# Minibinder variants against RelE

The target is the addiction module toxin RelE from Thermococcus.

Target sequence: MSFRVIIGKNAEKGIRNLPPAHLNRFAELVEALKINPVPVESFDVKKMRGSDRAYRVRLGSYRVLYTVHWDEDTVVILKVEPRERAYR

Starting minibinder: SSPKERAERSSLTLASVIVSTEADEVLSSIPSAEERKRLKEKHGKTQKRIINLALEKKVDPFDFASLLKKAHKEEGNDVEKVLKKAEKYVKEAN

The predicted pose of the binder on its target:
């Protein structure tokens, strides 16, 4: 079984802004999500609090937010954004 | 590599990711995984050529995705016809 990956409208700006190395990892993530929507063996995936189907993936200083729609075999990439920085 | 070369590679990677997601949408109506793989392999060079043309014409990758969706709606699930229509739209852009 494979999953369809859809890039949501709100993710476009963040994807355009990814540095080359992170963009390459994002491309790898998209391919992995087509096979396994929770690819914990290859990516740093965490389930988001308060949601049954939202996940985040750390890509260096960025994170990718996505949802898995198991009943439609579909992953929707919601947002790509810089991670918060904890500086003092 | 030079800043220009890095920017060109990043633009190609971005366009390739976006086009791949739209190409999978076109193929999603084909139930055979073997046939989907065969069609991806058969049309891979054509897809790359059209992506490079879009980049040369400075078509935004997400606008190109919209042109692919339009071509898909018009031609149905015939991959070769979809690619031909998308190429026409890219050639007419700008």
């Amino acid at each position: 079984m494979s999953f369809r990956v859809i890039i949501g409208k709100n993710a476009e700006k963040g994807i355009r802004n990814l540095p080359p190395a992170h963009l390459n990892r994002f491309a790898e993530l998209v391919e992995a999500l087509k096979i396994n929507p929770v690819p914990v063996e290859s990516f740093d995936v965490k389930k988001m609090r308060g949601s049954d189907r939202a996940y985040r993936v750390r890509l260096g200083s960025y994170r990718v937010l996505y949802t898995v729609h198991w009943d439609e075999d579909t992953v929707v990439i919601l947002k790509v954004e810089p991670r918060e920085r904890a500086y003092r | 590599s030079s800043p220009k070369e890095r920017a060109e590679r990043s633009s190609l990677t971005l366009a390739s990711v976006i086009v791949s997601t739209e190409a999978d949408e076109v193929l999603s109506s084909i139930p055979s995984a073997e046939e989907r793989k065969r069609l991806k392999e058969k049309h891979g060079k054509t897809q790359k050529r059209i992506i490079n043309l879009a980049l040369e014409k400075k078509v935004d990758p997400f606008d190109f995705a919209s042109l692919l969706k339009k071509a898909h709606k018009e031609e149905g699930n015939d991959v070769e016809k979809v690619l031909k229509k998308a190429e026409k739209y890219v050639k007419e852009a700008n």

Every structure and binding outcome here is a computer prediction, and none is a measurement.

## Round 1: alanine in place of Leu14

With alanine in place of Leu14, on its first helix, the design is a poorer predicted binder. The leucine rests against target Leu23, whereas the alanine variant cannot be placed on RelE with confidence. A lone methyl group is probably too short to maintain that hydrophobic contact, and the starting design stays.

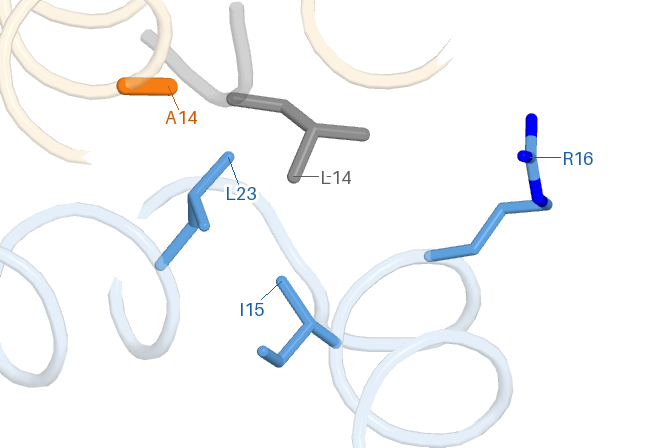
Alanine in place of binder Leu14, with the old side chain in gray, the new one in orange and target Ile15, Arg16 and Leu23 in blue. In every panel, a dashed line is a polar contact in that particular model; the discussion ignores those that don't recur across predictions.

## Round 2: leucine in place of Ile18

Leucine in place of Ile18, one turn along the same helix, makes a far better predicted binder. Both side chains only graze target Ile7, so the contacts do not explain the gain. Leucine generally suits a helix better than the beta-branched isoleucine, which may contribute. This becomes the best design so far.

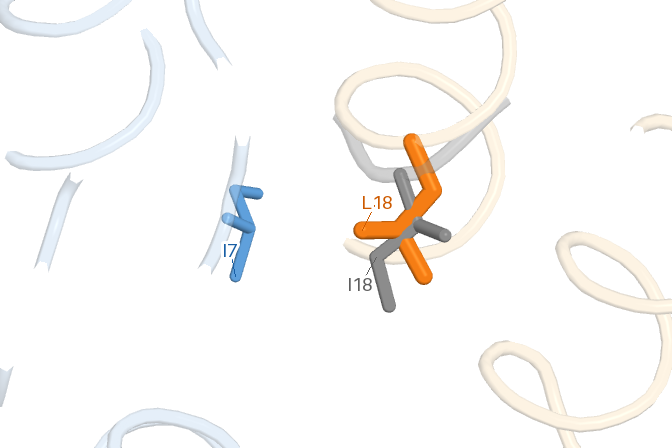
Leucine in place of binder Ile18, with target Ile7.

## Round 3: methionine in place of Asp24, aspartate in place of Glu25

With methionine in place of Asp24 and aspartate in place of Glu25, predicted affinity is far lower than for the best design so far. The original first-helix acids form salt bridges, Asp24 with target Lys34 and Glu25 with target Arg4, while the variant has no reliable pose. One mutation removes a charge and the other shortens an acid's reach, but their effects cannot be separated. Neither is kept.

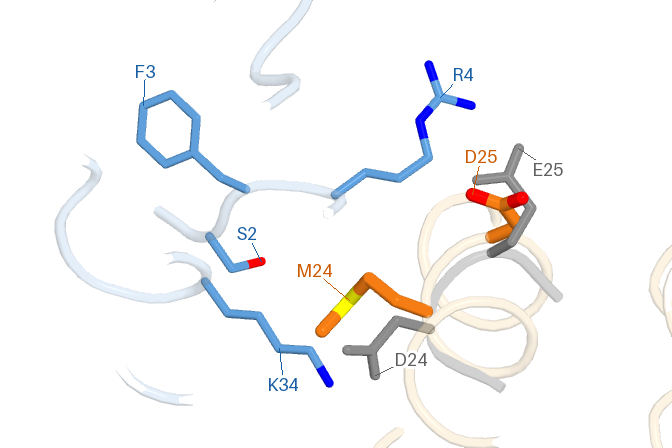
Methionine and aspartate in place of binder Asp24 and Glu25, with target Ser2, Phe3, Arg4 and Lys34.

## Round 4: glutamine in place of Thr21

Glutamine in place of Thr21 gives a much poorer predicted binder, so threonine stays. From the first helix, it lightly brushes target Val5, Val30 and Lys34. No convincing complex emerges with glutamine, whose longer polar side chain may not fit the way this design sits on RelE.

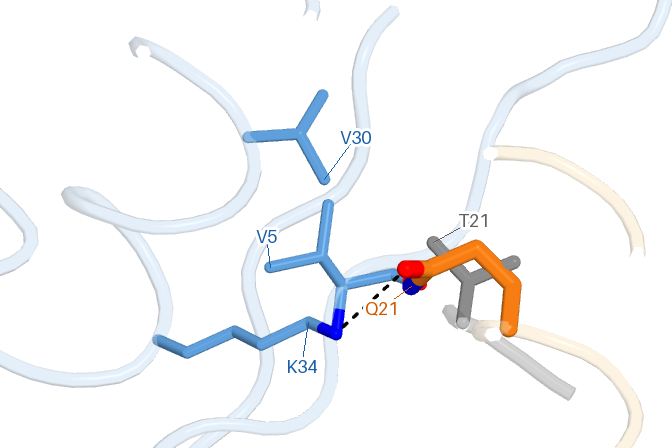
Glutamine in place of binder Thr21, with target Val5, Val30 and Lys34.

## Round 5: histidine in place of Glu25

Predicted affinity is about the same with histidine in place of Glu25. The glutamate's salt bridge to target Arg4 gives way to a hydrogen bond and packing against the same arginine. The trade appears even, suggesting that a negative charge is dispensable here. The best design so far retains glutamate.

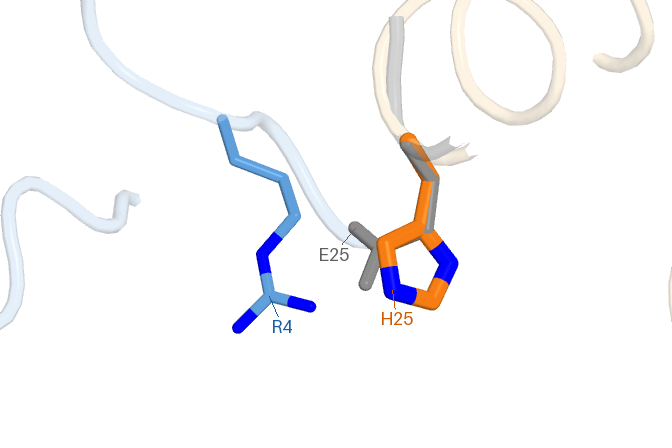
Histidine in place of binder Glu25, with target Arg4.

## Round 6: phenylalanine in place of Leu14

Phenylalanine in place of Leu14 leaves predicted affinity far lower and is dropped. In the best design so far, this leucine lies against target Ile15. With the aromatic ring, the binder's placement becomes uncertain, perhaps because the space is too tight for a larger, stiffer group.

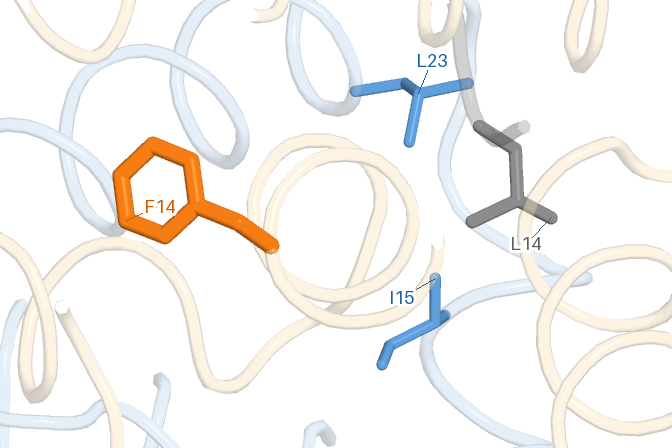
Phenylalanine in place of binder Leu14, overlaid on the earlier design's pose, with target Ile15 and Leu23.

## Round 7: alanine in place of Ser10

The variant with alanine in place of Ser10 is a far poorer predicted binder and is set aside. This first-helix serine makes only glancing contact with target Pro20 and Leu23, yet removing its hydroxyl leaves no dependable pose. Such light contacts do not account for so large a loss.

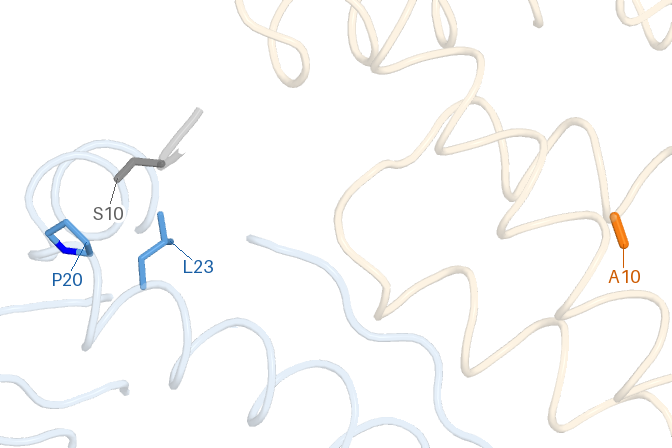
Alanine in place of binder Ser10, overlaid on the earlier design's pose, with target Pro20 and Leu23.

## Round 8: leucine in place of Phe62

On the binder's third helix, leucine in place of Phe62 results in much lower predicted affinity. The phenylalanine lies across target Glu12, Ile15 and Arg16, and the leucine variant finds no clear docking position. A broad ring probably covers the isoleucine and the carbon stems of its charged neighbors better than leucine can. Phenylalanine stays.

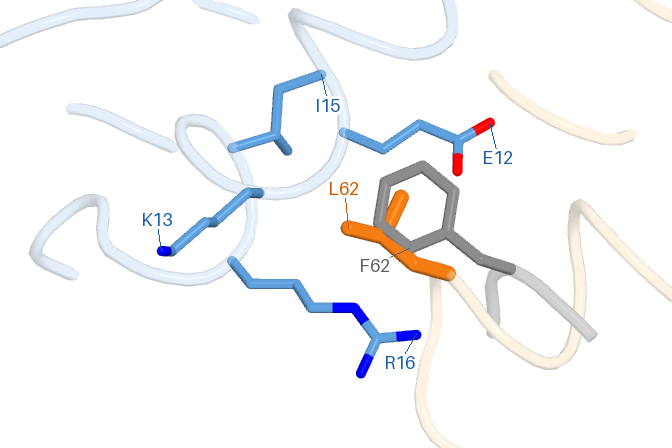
Leucine in place of binder Phe62, with target Glu12, Lys13, Ile15 and Arg16.

## Round 9: tryptophan in place of Leu18

Tryptophan in place of Leu18 makes a far poorer predicted binder and is discarded. Leucine just reaches target Ile7, while the tryptophan variant yields no trustworthy complex. A light contact need not mean spare room, and the bulky indole may crowd the interface.

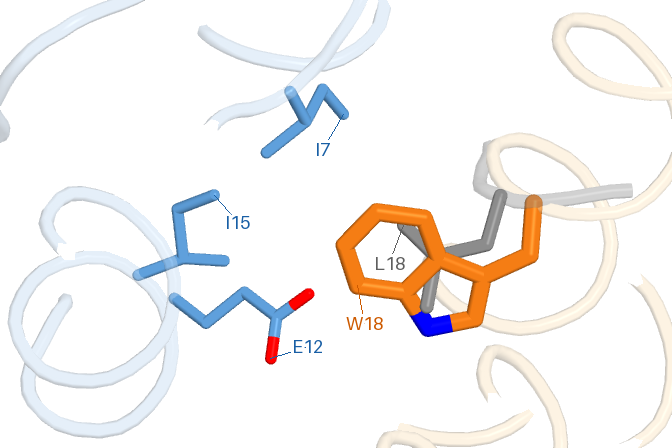
Tryptophan in place of binder Leu18, with target Ile7, Glu12 and Ile15.

## Round 10: threonine in place of Asp24

With threonine in place of Asp24, predicted affinity is lower. Aspartate both packs against target Lys34 and forms a salt bridge with it. Threonine hydrogen-bonds to that lysine and leans on target Arg4, but these neutral contacts apparently fall short of a charge pair. Aspartate is retained.

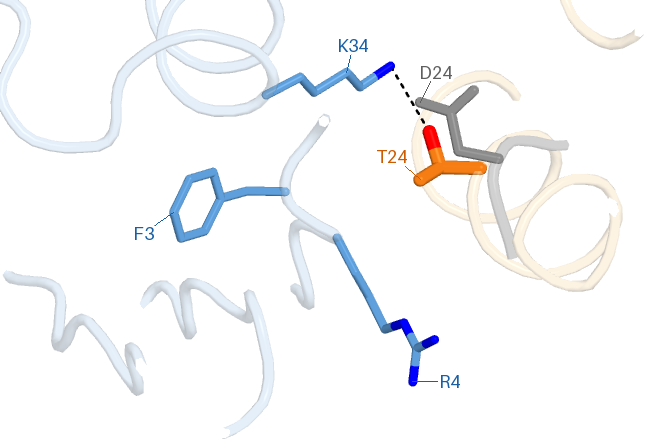
Threonine in place of binder Asp24, with target Phe3, Arg4 and Lys34.

## Round 11: valine in place of Leu14

Valine in place of Leu14 produces a much poorer predicted binder. Where leucine meets target Ile15, the shorter valine leaves the binder without a well-defined pose. Alongside the alanine and phenylalanine results, this suggests that length and shape matter as well as hydrophobicity. Leucine stays.

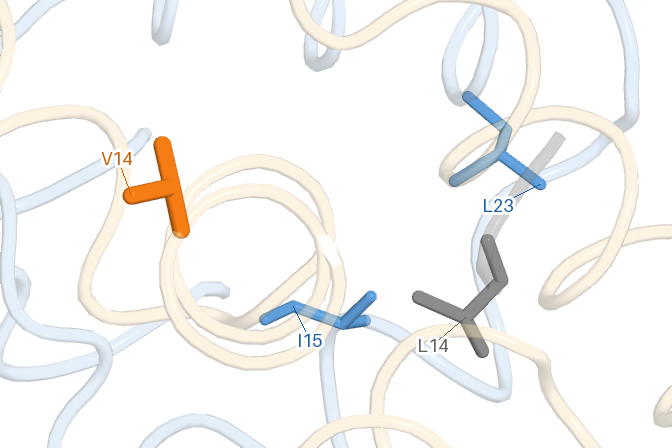
Valine in place of binder Leu14, overlaid on the earlier design's pose, with target Ile15 and Leu23.

## Round 12: methionine in place of Leu18

Predicted affinity is far lower with methionine in place of Leu18, and the mutation is dropped. Methionine actually packs against target Ile7, which leucine only skims, so the contacts offer no explanation. One possibility is the cost of holding a more flexible side chain still.

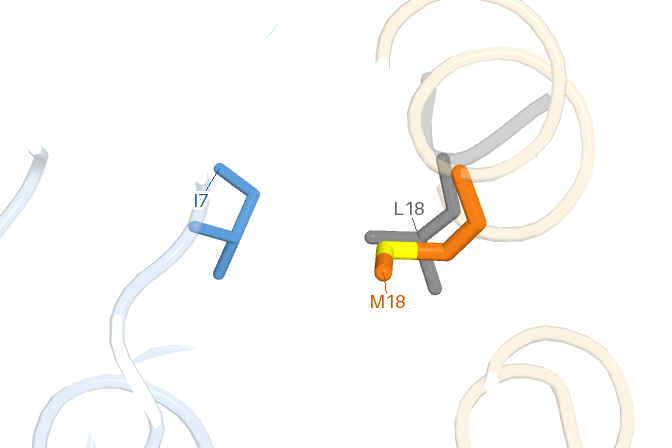
Methionine in place of binder Leu18, with target Ile7.

## Round 13: alanine in place of Ser10, glutamine in place of Thr21

Together, alanine in place of Ser10 and glutamine in place of Thr21 make a far better predicted binder. The binder shifts on RelE. Where Thr21 brushed target Val5, Val30 and Lys34, Gln21 packs against target Ile6 and hydrogen-bonds to the backbone of Ile7, in a target strand. Binder position 10 remains a light contact, moving from target Pro20 and Leu23 to Leu23, Asn24 and Ala27.

Unchanged residues move too. Binder Thr13 leaves target Leu23 for Ala27 and Val30 and gains a hydrogen bond to target Glu31, while binder Val17 loses its packing against target Ala27 and Val30.

Each mutation alone sharply lowers predicted affinity, so the gain belongs to the pair, which seems to allow an arrangement that neither supports separately. Both are carried forward.

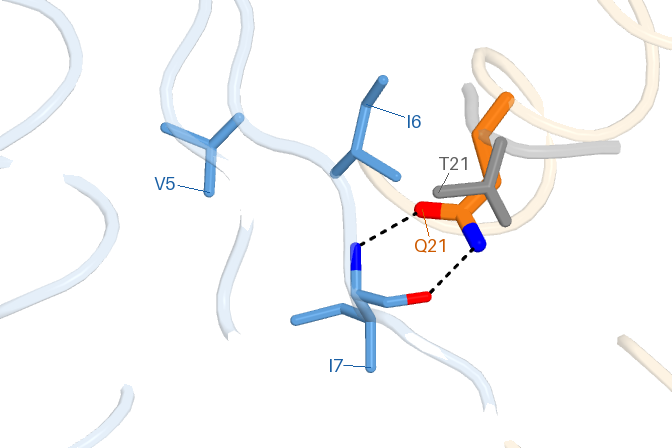
Glutamine in place of binder Thr21, with the old binder overlaid on the new pose beside target Val5, Ile6 and Ile7.

## Round 14: valine in place of Asp24

Valine in place of Asp24 gives far lower predicted affinity than the best design so far. In the shifted pose, the aspartate pairs with target Arg4, and the valine variant has no credible placement. Valine cannot form that salt bridge, which is the likely cause, and the acid stays.

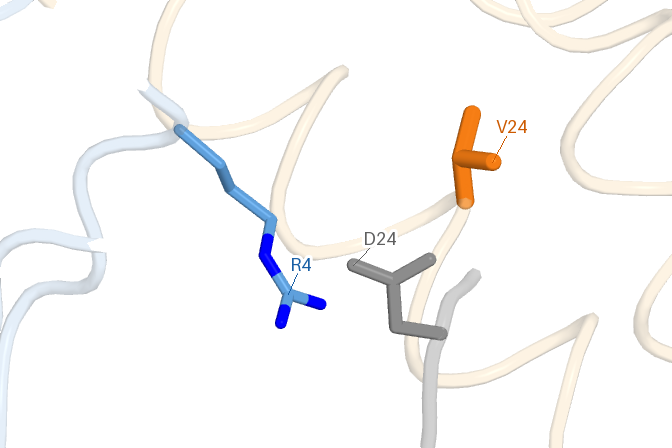
Valine in place of binder Asp24, overlaid on the earlier design's pose, with target Arg4.

## Round 15: leucine in place of Val79

With leucine in place of Val79, on the binder's fourth helix, predicted affinity is higher. Neither residue touches RelE consistently, so any benefit is presumably indirect, perhaps through a steadier helix or better packing within the binder. The mutation joins the best design so far.

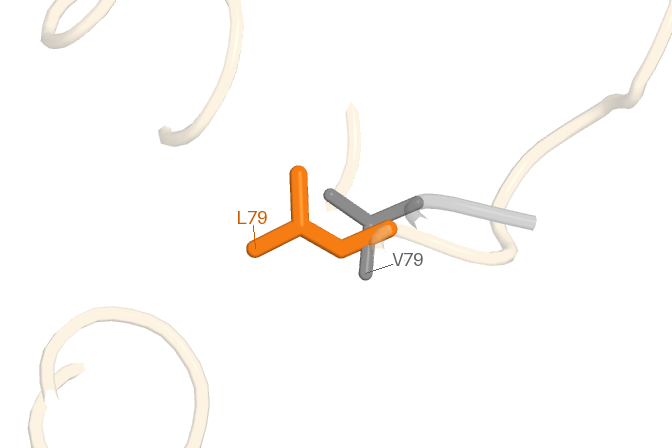
Leucine in place of binder Val79, with no target residue near enough to draw.

## Round 16: phenylalanine in place of Val17, alanine in place of Asp24

Combining phenylalanine in place of Val17 with alanine in place of Asp24 yields a far poorer predicted binder. On the first helix, Val17 sits against target Ile7 and Asp24 bridges to target Arg4, whereas the variant does not dock convincingly. Crowding by the ring, loss of the charge, or both could be responsible. Neither mutation is kept.

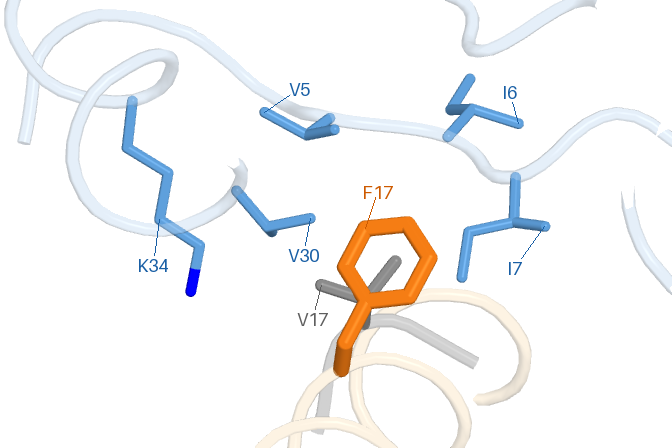
Phenylalanine in place of binder Val17, with target Val5, Ile6, Ile7, Val30 and Lys34.

## Round 17: leucine in place of Thr13

Leucine in place of Thr13 sends predicted affinity much lower. Both residues pack against target Ala27, Val30 and Glu31, but only threonine hydrogen-bonds to the glutamate. Neighboring binder Leu14 also switches from target Phe26 to Ile7. The hydroxyl may help hold the first helix in position, and threonine is retained.

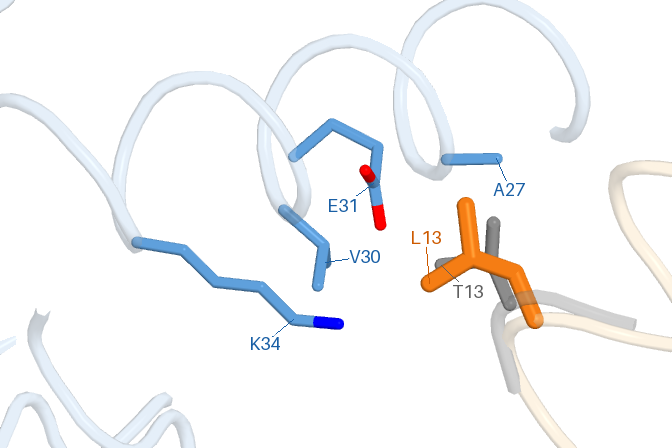
Leucine in place of binder Thr13, with target Ala27, Val30, Glu31 and Lys34.

## Round 18: arginine in place of Phe62

The design with arginine in place of Phe62 is a poorer predicted binder. Phenylalanine covers target Ile7, Glu12, Ile15 and Arg16. Arginine instead lies against target Ile15, Arg16 and Leu23 and hydrogen-bonds to the target backbone at Ile15, Arg16 and Leu18.

Elsewhere, binder Leu14 picks up target Ala27, and target Glu12 gains a hydrogen bond from binder Gln21 and a salt bridge from binder Lys69. However, binder Leu18 loses its packing against target Ile7, and Asp60, in a binder loop, loses its salt bridge to target Arg16. The new contacts apparently fail to make up for the old ones, so phenylalanine stays.

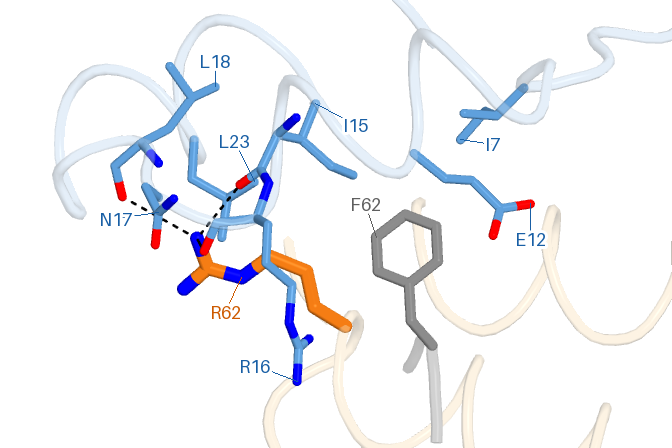
Arginine in place of binder Phe62, with target Ile7, Glu12, Ile15, Arg16, Asn17, Leu18 and Leu23.

## Round 19: asparagine in place of Gln21

With asparagine in place of Gln21, predicted affinity is far lower. Glutamine nestles against target Ile6 and Ile7 and hydrogen-bonds to the latter's backbone. In the variant the pose changes: asparagine meets target Lys46 and bonds to the backbone of target Lys47, while binder Phe62 loses target Ile7. One carbon shorter, the side chain probably cannot reach the strand in the same way. The mutation is dropped.

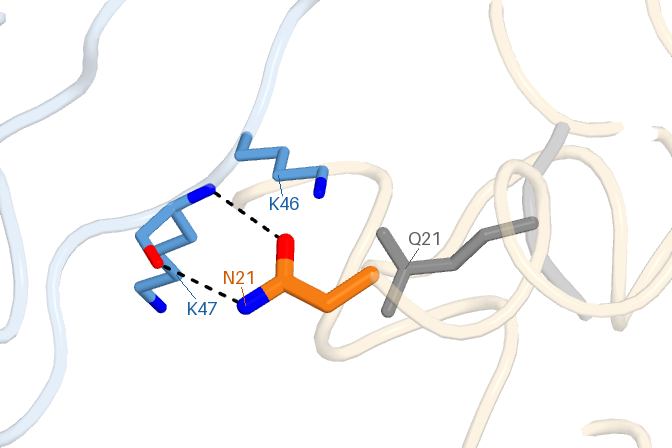
Asparagine in place of binder Gln21, with the old binder overlaid on the new pose beside target Lys46 and Lys47.

## The final design

The best design overall comes from round 15 and is a far better predicted binder than the start, with a confidently modelled interface. It carries alanine in place of Ser10, leucine in place of Ile18, glutamine in place of Thr21 and leucine in place of Val79.

Final sequence: SSPKERAERASLTLASVLVSQEADEVLSSIPSAEERKRLKEKHGKTQKRIINLALEKKVDPFDFASLLKKAHKEEGNDLEKVLKKAEKYVKEAN

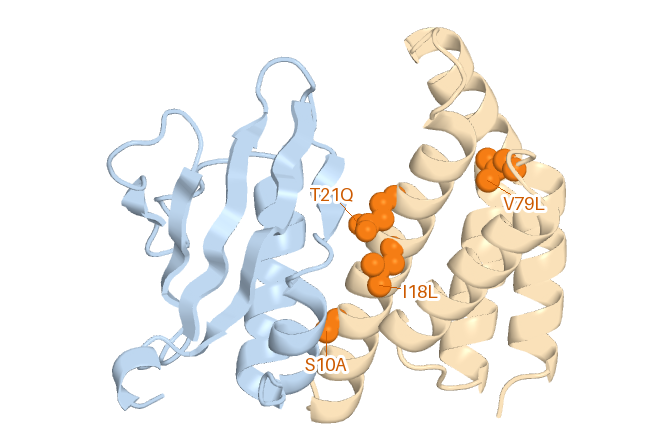
The whole final complex, with the target in pale blue, the binder in pale orange and the side chains that differ from the start as orange spheres.

## What RelE wants from a binder

The predictions favor a closely fitted hydrophobic center. On the binder's first helix, Leu14 meets target Phe26, while Val17 and Leu18 meet target Ile7. Leucine outperforms every alternative tried at positions 14 and 18, although those comparisons precede the shift in pose. From the third helix, the aromatic ring of Phe62 spans target Ile7, Glu12, Ile15 and Arg16, and is preferred to leucine or arginine.

Around that center, they favor polar groups with suitable reach and charge. Binder Thr13 offers a hydroxyl to target Glu31, and binder Gln21 reaches the backbone of target Ile7 when accompanied by alanine at position 10. Binder Asp24 pairs with target Arg4. Binder Asp60 and Asp63 pair with target Arg16, though neither is tested by mutation.

The predictions argue against large aromatics at binder positions 14 and 18, shorter side chains at 14, asparagine at 21, and removing the hydroxyl at 13 or the charge at 24. They also caution against judging a mutation by its own contacts alone: leucine at 79 helps without steadily touching RelE, and the mutations at 10 and 21 help only together.